Designing a nanobody against a CHRD domain-containing protein

The target is a CHRD domain-containing protein from Spirosomataceae: MKNLLTLAVLLVGLTFASCKKDEVASSDVAFMAMLSGSEEVPAVTTTATGMFDGVYNKDTKILTYTITYSGITPTAWHIHKAAKGATGGVIFPLGTTFSSPFKSATVALTAEQETDLMAGNYYVNIHSAKSASGEIRGQLLKQ

The starting nanobody, numbered sequentially along its chain, is: QVQLQESGGGLVQAGGSLRLSCAASGNTSSINFIGWYRQAPGKEREFVAAIYKDGGTEYADSVKGRFTISRDNAKNTVYLQMNSLKPEDTAVYYCASDGSPYWGQGTQVTVSS

Co-folded model of the target and the binder:
Amino acid sequence: MKNLLTLAVLLVGLTFASCKKDEVASSDVAFMAMLSGSEEVPAVTTTATGMFDGVYNKDTKILTYTITYSGITPTAWHIHKAAKGATGGVIFPLGTTFSSPFKSATVALTAEQETDLMAGNYYVNIHSAKSASGEIRGQLLKQ
Amino acid sequence: QVQLQESGGGLVQAGGSLRLSCAASGNTSSINFIGWYRQAPGKEREFVAAIYKDGGTEYADSVKGRFTISRDNAKNTVYLQMNSLKPEDTAVYYCASDGSPYWGQGTQVTVSS
Repeated sequence: MKNLLTLAVLLVGLTFASCKKDEVASSDVAFMAMLSGSEEVPAVTTTATGMFDGVYNKDTKILTYTITYSGITPTAWHIHKAAKGATGGVIFPLGTTFSSPFKSATVALTAEQETDLMAGNYYVNIHSAKSASGEIRGQLLKQ
Repeated sequence: QVQLQESGGGLVQAGGSLRLSCAASGNTSSINFIGWYRQAPGKEREFVAAIYKDGGTEYADSVKGRFTISRDNAKNTVYLQMNSLKPEDTAVYYCASDGSPYWGQGTQVTVSS
């Protein structure tokens, strides 16, 4: 029972999060967005920066995340769908309370949304009074 | 664990109104928000509205001014009041919360012209 929980037998077992405790095969996928004004469309001159640091669980379909930022007073923030250099609609709201660090989670992603997340088709955007359409932005990329 | 159940869908003429309900049961203390999403045939599921623990609300641009999300804490229920309905609002409507891994069956809204 001991060390056989390595990889070949994982097919049967464990990973009951319910029974605790090895991290060998993981449903979790790390994602990160580095937010800057140069990534905005059109680009914004600002010294503000931010980071969205996420973990996507492929079993639950939930993205849990931490947002940090500096040099900006947010008025709204969202995850949007578009390629780098384009703009698109809101996919996930991130809330109306602005703090750094801010921790939260999405609703469960649909299969199509998971495909878009894995393909890098989402971006994080933080709006401000300085730039109502967005002051800092970054693509949300698998690590 | 939180369970959410949608209800209140139906057939309505354009310009009409419906109120959807999202009844929550189980341990709701850890939920930061409840939101409404919709999916029309052949389209991706899209965000409609959310209400947060602090009382804040967010709306998709396509529904602002027509839809109002609200919450009755005594009943553990979130409502979506849908006014001035358009055929484009025809979809299955789902409610969901942060951290819940499951979608319900949804409630069908059909807006006839």

Every structure and every effect on binding described here is computed, not measured.

What does S97I/P101F do to the starting design? In the binder's CDR3, Ser97 grazes the target's Thr106 and Val107, while Pro101 rests on its Thr60. Predicted binding is reduced. Phe101 reaches the target's Ile62 as well as Thr60, Ile97 only brushes Val107, and the binder's Asp98 leaves the target's Ala105. The contacts offer no clear explanation, and the starting sequence remains the working design.

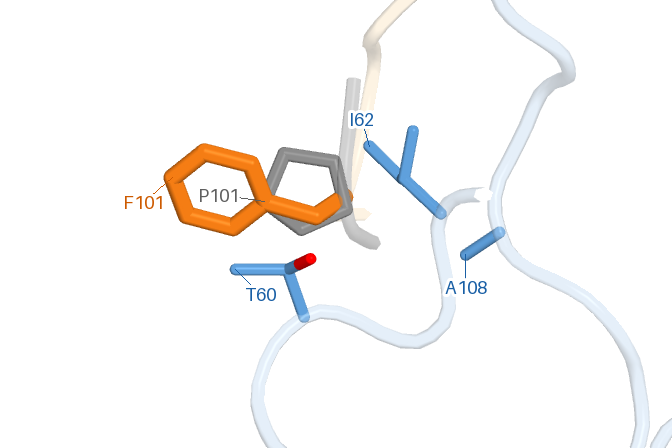
P101F is shown with the target's Thr60, Ile62 and Ala108, with the old side chain gray, the new one orange and target residues blue. These views use one predicted model apiece and draw its polar contacts as dashes; a bond that most other predictions lack is treated as absent in the text.

How does G99D/P101D fare? The binder's Gly99 shares a backbone hydrogen bond with the target's Thr106, and Pro101 touches Thr60. The result is a large predicted loss. Asp101 still meets Thr60, but Asp99 finds no steady partner. Extra negative charge right beside the binder's Asp98 may unsettle the loop.

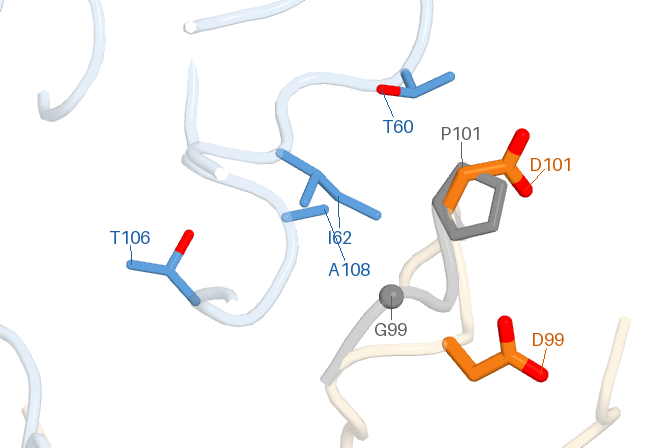
G99D and P101D are shown with the target's Thr60, Ile62, Thr106 and Ala108.

What follows from Y52F/G99H/S100R? Tyr52, in the binder's CDR2, lies against the target's Gly95 and Thr96 and hydrogen-bonds to the Gly95 backbone. In CDR3, Gly99 bonds to the target's Thr106, and Ser100 skims its Ile62 and Ala108. By the model, this variant is less likely to bind. Phe52 keeps the packing and adds the target's Pro93, but has no hydroxyl to bond with. Neither His99 nor Arg100 settles on the target, so these larger side chains seem to offer nothing in return.

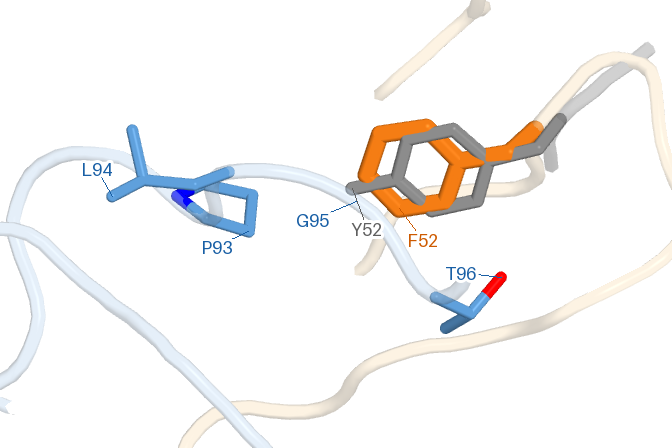
Y52F is shown with the target's Pro93, Leu94, Gly95 and Thr96.

Where does Y52D/S100Q/P101L lead? The binder again gives up Tyr52 on the target's Gly95 and Thr96, along with Ser100 near Ala108 and Pro101 on Thr60. Predicted binding drops. Asp52 hydrogen-bonds to the target's Thr96 and Thr97, Gln100 pairs with Ala108 through the backbone, and Leu101 covers Thr60 and Ile62. However, the binder's Phe33 and Tyr37 both leave the target's Val107. The new polar bonds may not repay the lost aromatic packing.

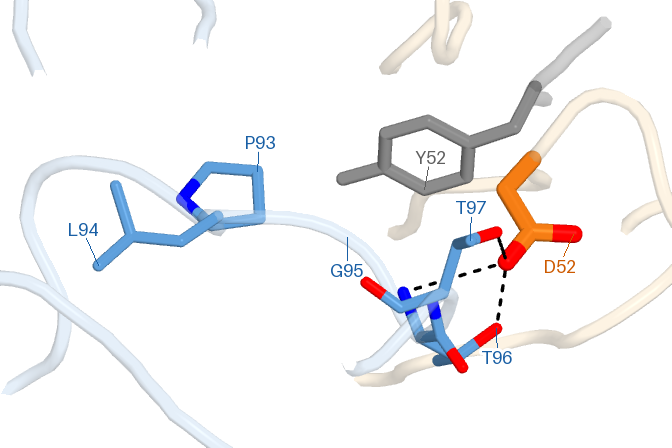
Y52D is shown with the target's Pro93, Leu94, Gly95, Thr96 and Thr97.

What happens with A96L/D98G? At the base of the binder's CDR3, Ala96 sits against the target's Val107 and Asp98 against its Ala105. The variant is far less likely to bind, by the model, which finds no reliable placement for it. Leucine may be too big for the space beside Val107, or glycine may leave the loop too flexible.

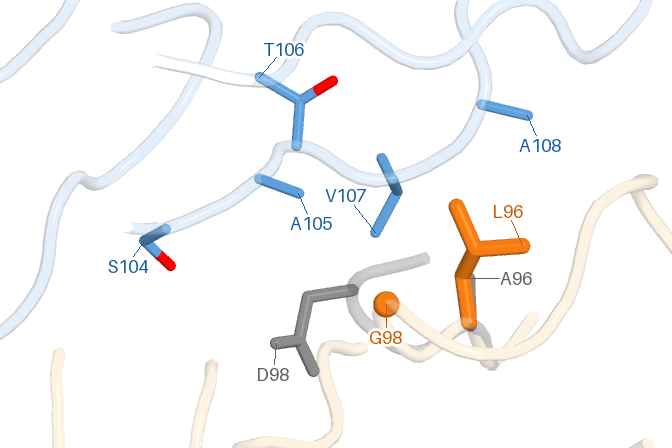
A96L and D98G are shown on superimposed designs, with the target's Ser104 through Ala108.

What is the effect of N32M/S100Y? Both binder residues are peripheral, with Asn32 of CDR1 brushing the target's Ser104 and Ser100 brushing its Ile62 and Ala108. This round gives a predicted loss. Met32 has no lasting contact, Tyr100 remains at the margin, and the binder's Asp98 slips off the target's Ala105. Added bulk apparently finds nothing to fill here.

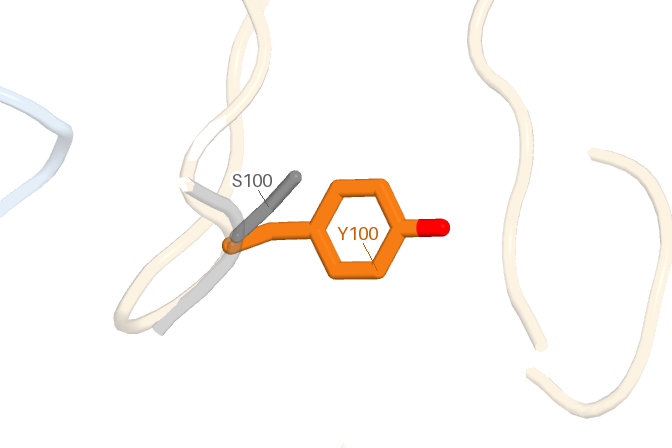
S100Y is shown, with no target residue near enough to draw.

What comes of F33W/G99Y/P101D? Phe33, in the binder's CDR1, leans on the target's Val107, while Gly99 bonds to Thr106 and Pro101 touches Thr60. Predicted binding is improved, and this becomes the working design. Trp33 spans the target's Pro93 and Val107. Tyr99 keeps the backbone bond while lying across Ser104 and Ala105, and Asp101 moves to Ile62.

Elsewhere, the binder's Tyr37 gains a hydrogen bond to the target's Ile91 backbone, and Phe47 and Tyr52 reach the target's Val90 and Pro93 respectively, although the binder's Glu58 lets go of Gly95 and Thr96. Better aromatic coverage of the nonpolar patch around Pro93 is a plausible reason, but no single substitution can take the credit. P101D also figured in an earlier large loss, so its partners matter.

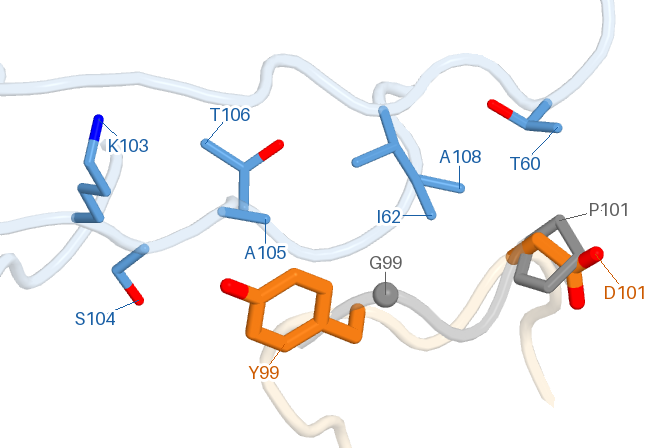
G99Y and P101D are shown with the target's Thr60, Ile62, Lys103 through Thr106, and Ala108.

How does the new working design respond to W33E/D98L? The binder's Trp33 covers the target's Pro93 and Val107, whereas Asp98 now only skirts Ser104 through Val107. Predicted binding is sharply reduced, and no dependable complex emerges. A charged glutamate is probably a poor replacement for a broad ring on a nonpolar surface, and losing Asp98 may add to the cost.

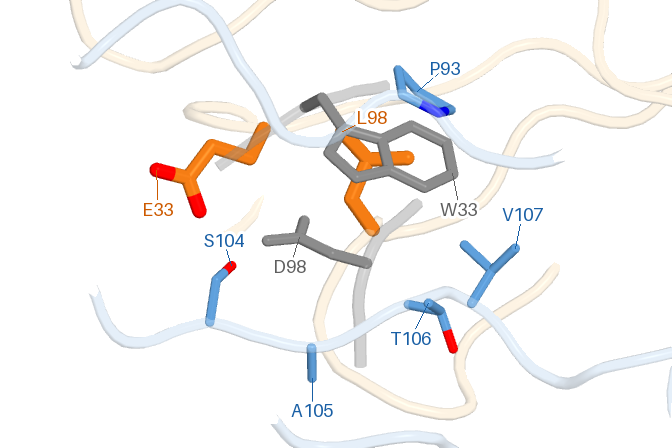
W33E and D98L are shown with the target's Pro93 and Ser104 through Val107.

What about S97Y/D98W? These binder residues make only glancing contact, Ser97 with the target's Thr106 and Val107, and Asp98 with Ser104 through Val107. A large predicted loss follows, with no trustworthy binding arrangement. Adjacent bulky rings may crowd the interface or distort CDR3, since light contact need not mean spare room.

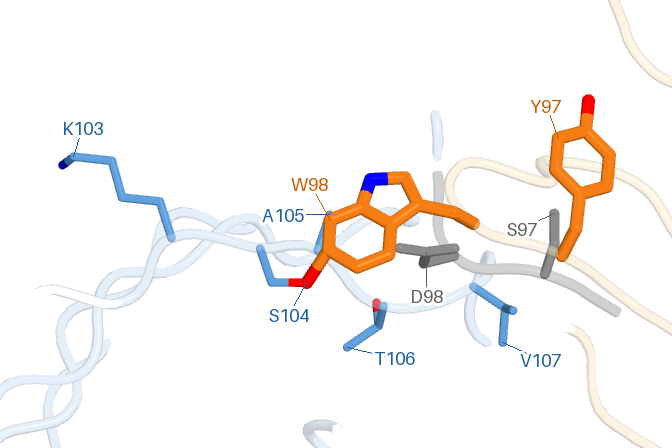
S97Y and D98W are shown with the target's Lys103 through Val107.

What does D54Q/S100F bring? In the working design, Asp54 of CDR2 hydrogen-bonds to the target's Thr96, and Ser100 pairs with the target's Ala108 backbone. The model rates the variant much less likely to bind and cannot place it with confidence. The threonine's hydroxyl may prefer an acidic partner, or a ring at binder position 100 may disturb the loop.

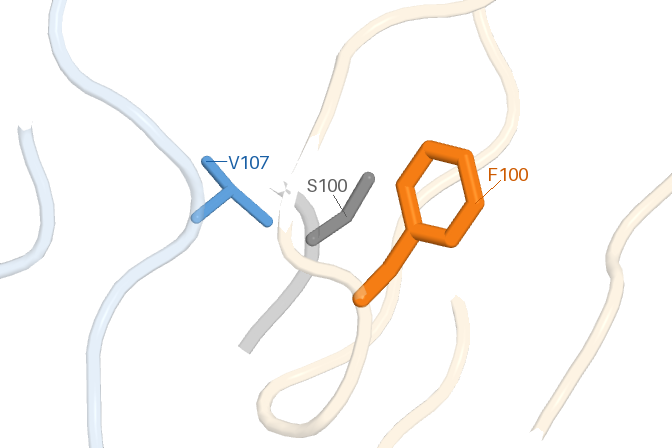
S100F is shown with the target's Val107.

How does E58H/Y99F turn out? Glu58, in the binder's CDR2, touches and hydrogen-bonds to the target's His78. Tyr99 lies over the target's Ser104 and Ala105 and bonds to its Thr106 backbone. Predicted binding falls steeply, leaving no well-defined complex. Phenylalanine removes only a hydroxyl, so the likelier cause is the loss of a carboxylate suited to accepting a hydrogen bond from His78, though the substitutions are not tested apart.

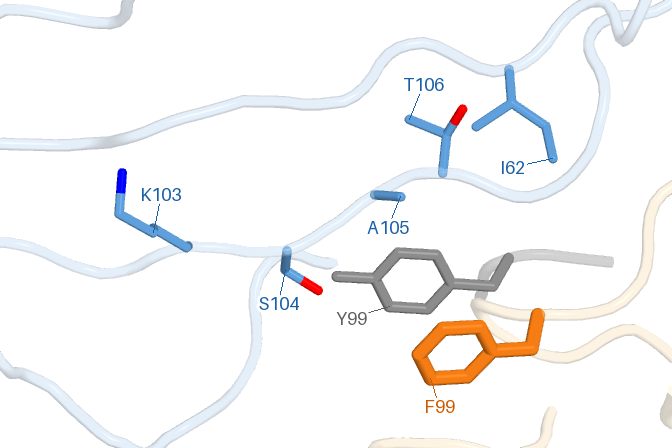
Y99F is shown on superimposed designs, with the target's Ile62 and Lys103 through Thr106.

What results from Y99R/S100K? The binder's Tyr99 and Ser100 make backbone bonds to the target's Thr106 and Ala108 respectively. Here the predicted loss is large. Arg99 has no stable contact, and Lys100 merely grazes the target's Ile62 and Ala108. The binder's Trp33 shifts toward Ala105 and Thr106, and both it and Tyr52 leave the target's Pro93. Long cationic side chains find no acidic partner here and may pull the binder off that patch.

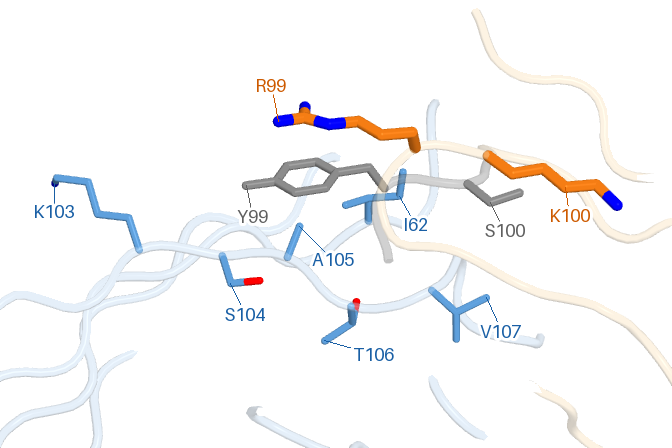
Y99R and S100K are shown with the target's Ile62 and Lys103 through Val107.

What does D54E/E58D do? The binder's Asp54 bonds to the target's Thr96 and Glu58 to its His78, and the substitutions alter side-chain length while keeping charge. There is a predicted gain, and both are carried into the working design. Asp58 retains the bond and packing with His78, while Glu54 only brushes the target's Thr96 and Thr97. The contacts do not account for the gain, although a shorter acid might hold His78 with less freedom to move.

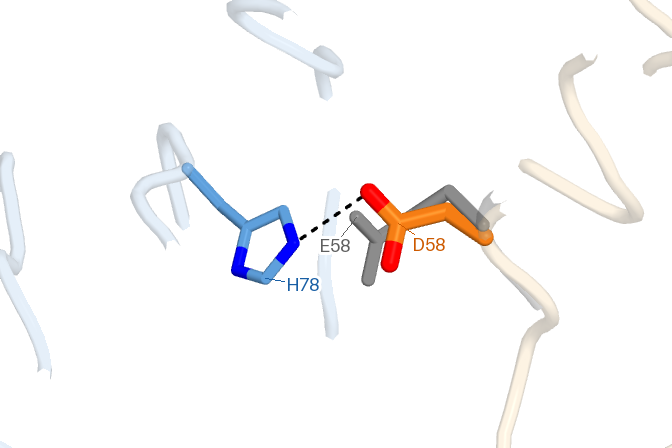
E58D is shown with the target's His78.

What is the outcome of Y99S/Y102H? The binder's Tyr99 still rests on the target's Ser104 and Ala105 and bonds to Thr106, while Tyr102 grazes Val107 and Ala108. By the model, the variant is more likely to bind, so it takes over as the working design. Ser99 has no steady contact, which shows that the Thr106 bond is dispensable, and His102 only brushes Val107.

The binder's Asp101 takes over from Ser100 the backbone bond to the target's Ala108. Glu54 now bonds to and presses against the target's Thr96, and Trp33 leaves Val107 but stays on Pro93. A less bulky CDR3 may let the other loops seat better.

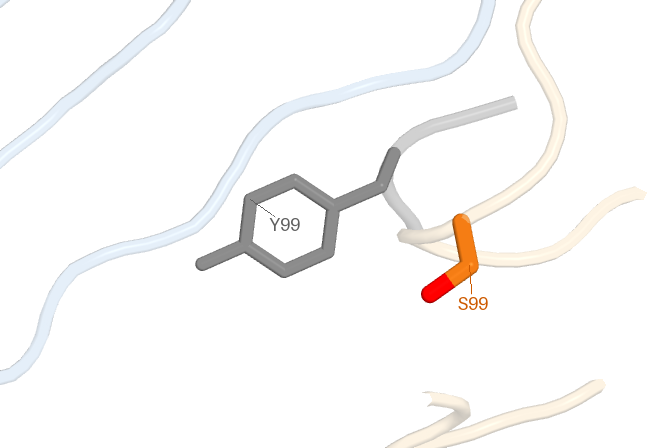
Y99S is shown on superimposed designs, with no target residue near enough to draw.

What happens when W33F/E54D restores the starting residues at these positions? The binder's Trp33 packs against the target's Pro93 and hydrogen-bonds to its backbone, and Glu54 bonds to Thr96 and Thr97. Predicted binding is greatly reduced. The binder shifts: Phe33 returns to the target's Val107, Asp54 bonds only to Thr97, and Tyr37 loses its bond to Ile91. Phenylalanine lacks tryptophan's ring NH and aspartate has less reach, so either could loosen the arrangement.

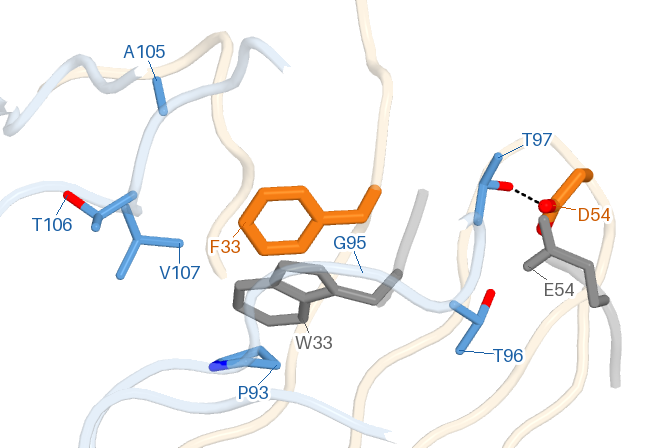
W33F and E54D are shown with the target's Pro93, Gly95 through Thr97, and Ala105 through Val107.

How does N32Y/A50M/D101Y fare? The binder's Asn32 rests on the target's Phe102 and Ala50 skims its Pro93, while Asp101 touches Ile62 and bonds to the Ala108 backbone. The model finds this variant far less likely to bind and gives it no convincing position. Each substitution adds bulk, so crowding is plausible, but its source cannot be singled out.

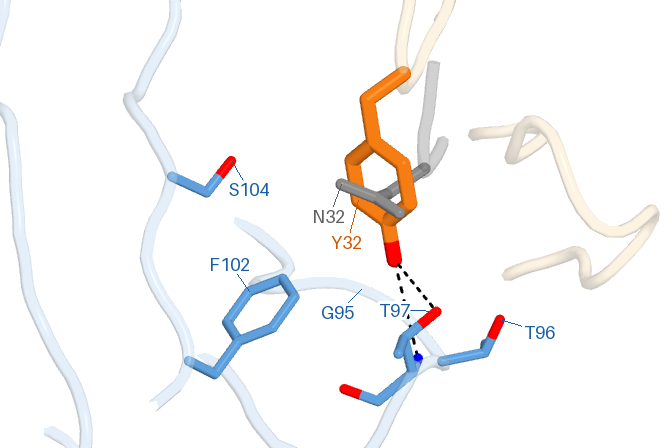
N32Y is shown with the target's Gly95, Thr96, Thr97, Phe102 and Ser104.

What follows from Y52R/E54T? The binder's Tyr52 lies along the target's Pro93, Gly95 and Thr96, and Glu54 bonds to Thr96 and Thr97. The outcome is a heavy predicted loss, without a reliable complex. Flexible, charged arginine probably cannot replace a ring on this flat stretch, and threonine lacks glutamate's reach and charge.

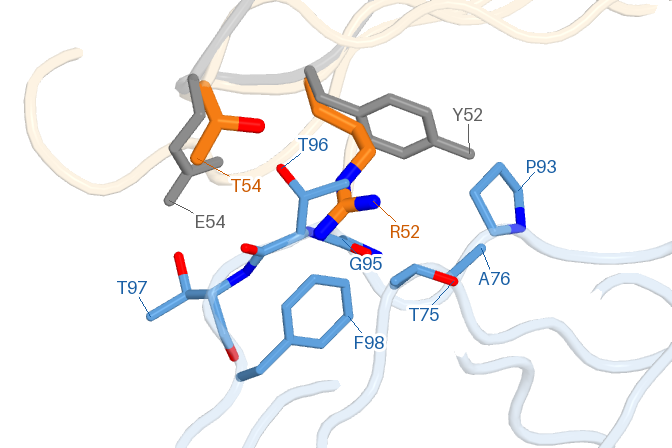
Y52R and E54T are shown on superimposed designs, with the target's Thr75, Ala76, Pro93 and Gly95 through Phe98.

What does W33I/S97Y do? The binder's Trp33 both packs and bonds at the target's Pro93, while Ser97 grazes Val107. Predicted binding is much reduced. Ile33 touches the target's Pro93 and Leu94, but its side chain cannot hydrogen-bond, and Tyr97 still only grazes Val107. The binder's Tyr37 loses the target's Ile91, and Asp101 loses Ile62 and Ala108. Nonpolar contact alone may be insufficient at position 33, or the ring at 97 may displace CDR3.

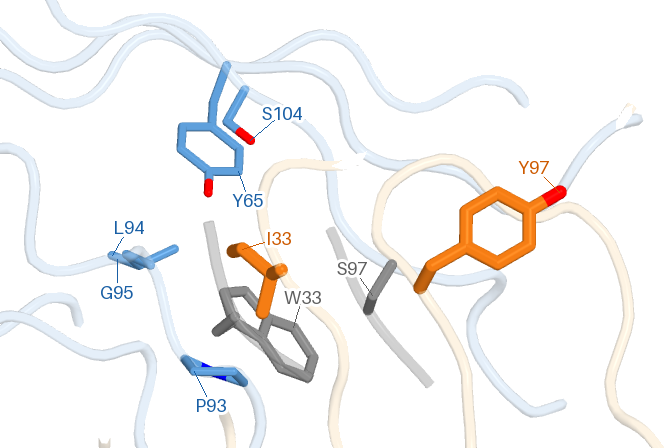
W33I and S97Y are shown with the target's Tyr65, Pro93, Leu94, Gly95 and Ser104.

The best design overall carries F33W/D54E/E58D/G99S/P101D/Y102H relative to the start. It is far more likely to bind, by the model, and its interface is predicted with confidence. Its sequence is: QVQLQESGGGLVQAGGSLRLSCAASGNTSSINWIGWYRQAPGKEREFVAAIYKEGGTDYADSVKGRFTISRDNAKNTVYLQMNSLKPEDTAVYYCASDSSDHWGQGTQVTVSS

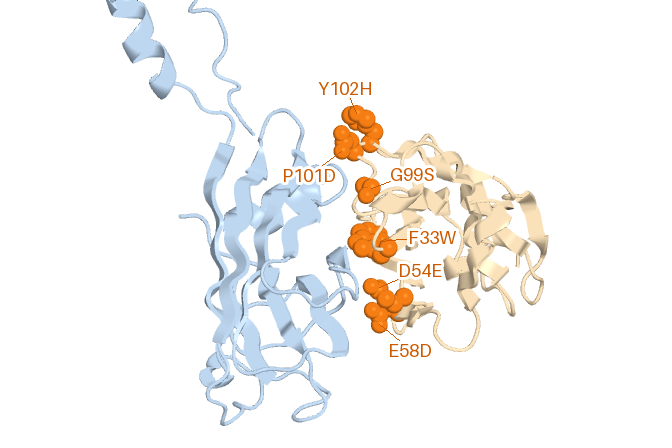
The final complex is shown with the target pale blue, the binder pale orange and the side chains that differ from the start as orange spheres.

What does this target want from a binder? The predictions favor aromatic side chains around the target's Val90 through Thr96. There the binder's Trp33, Phe47 and Tyr52 cover Pro93, and Trp33 and Tyr37 hydrogen-bond to exposed target backbone. They also favor acids in CDR2, with glutamate at 54 reaching the target's Thr96 and Thr97, and aspartate at 58 meeting its His78.

In CDR3 the predictions favor mostly compact residues: Ala96 against the target's Val107, serines at 97, 99 and 100, Asp98 bonded to the target's Ser104, and Asp101 at its Ile62 and Ala108. The framework, left unchanged, supplies Trp103 against the target's Val107 and Ala108, Arg45 on its Thr110, and Glu44 in a salt bridge with its Lys81, though near the like-charged Asp116.

The predictions argue against replacing the binder's Trp33, Tyr52 or Asp98, removing the acids at 54 and 58, placing a charge at 99, or adding bulk at 32, 50, 96, 97 or 100. Because every round combines substitutions, these preferences are inferred from combinations.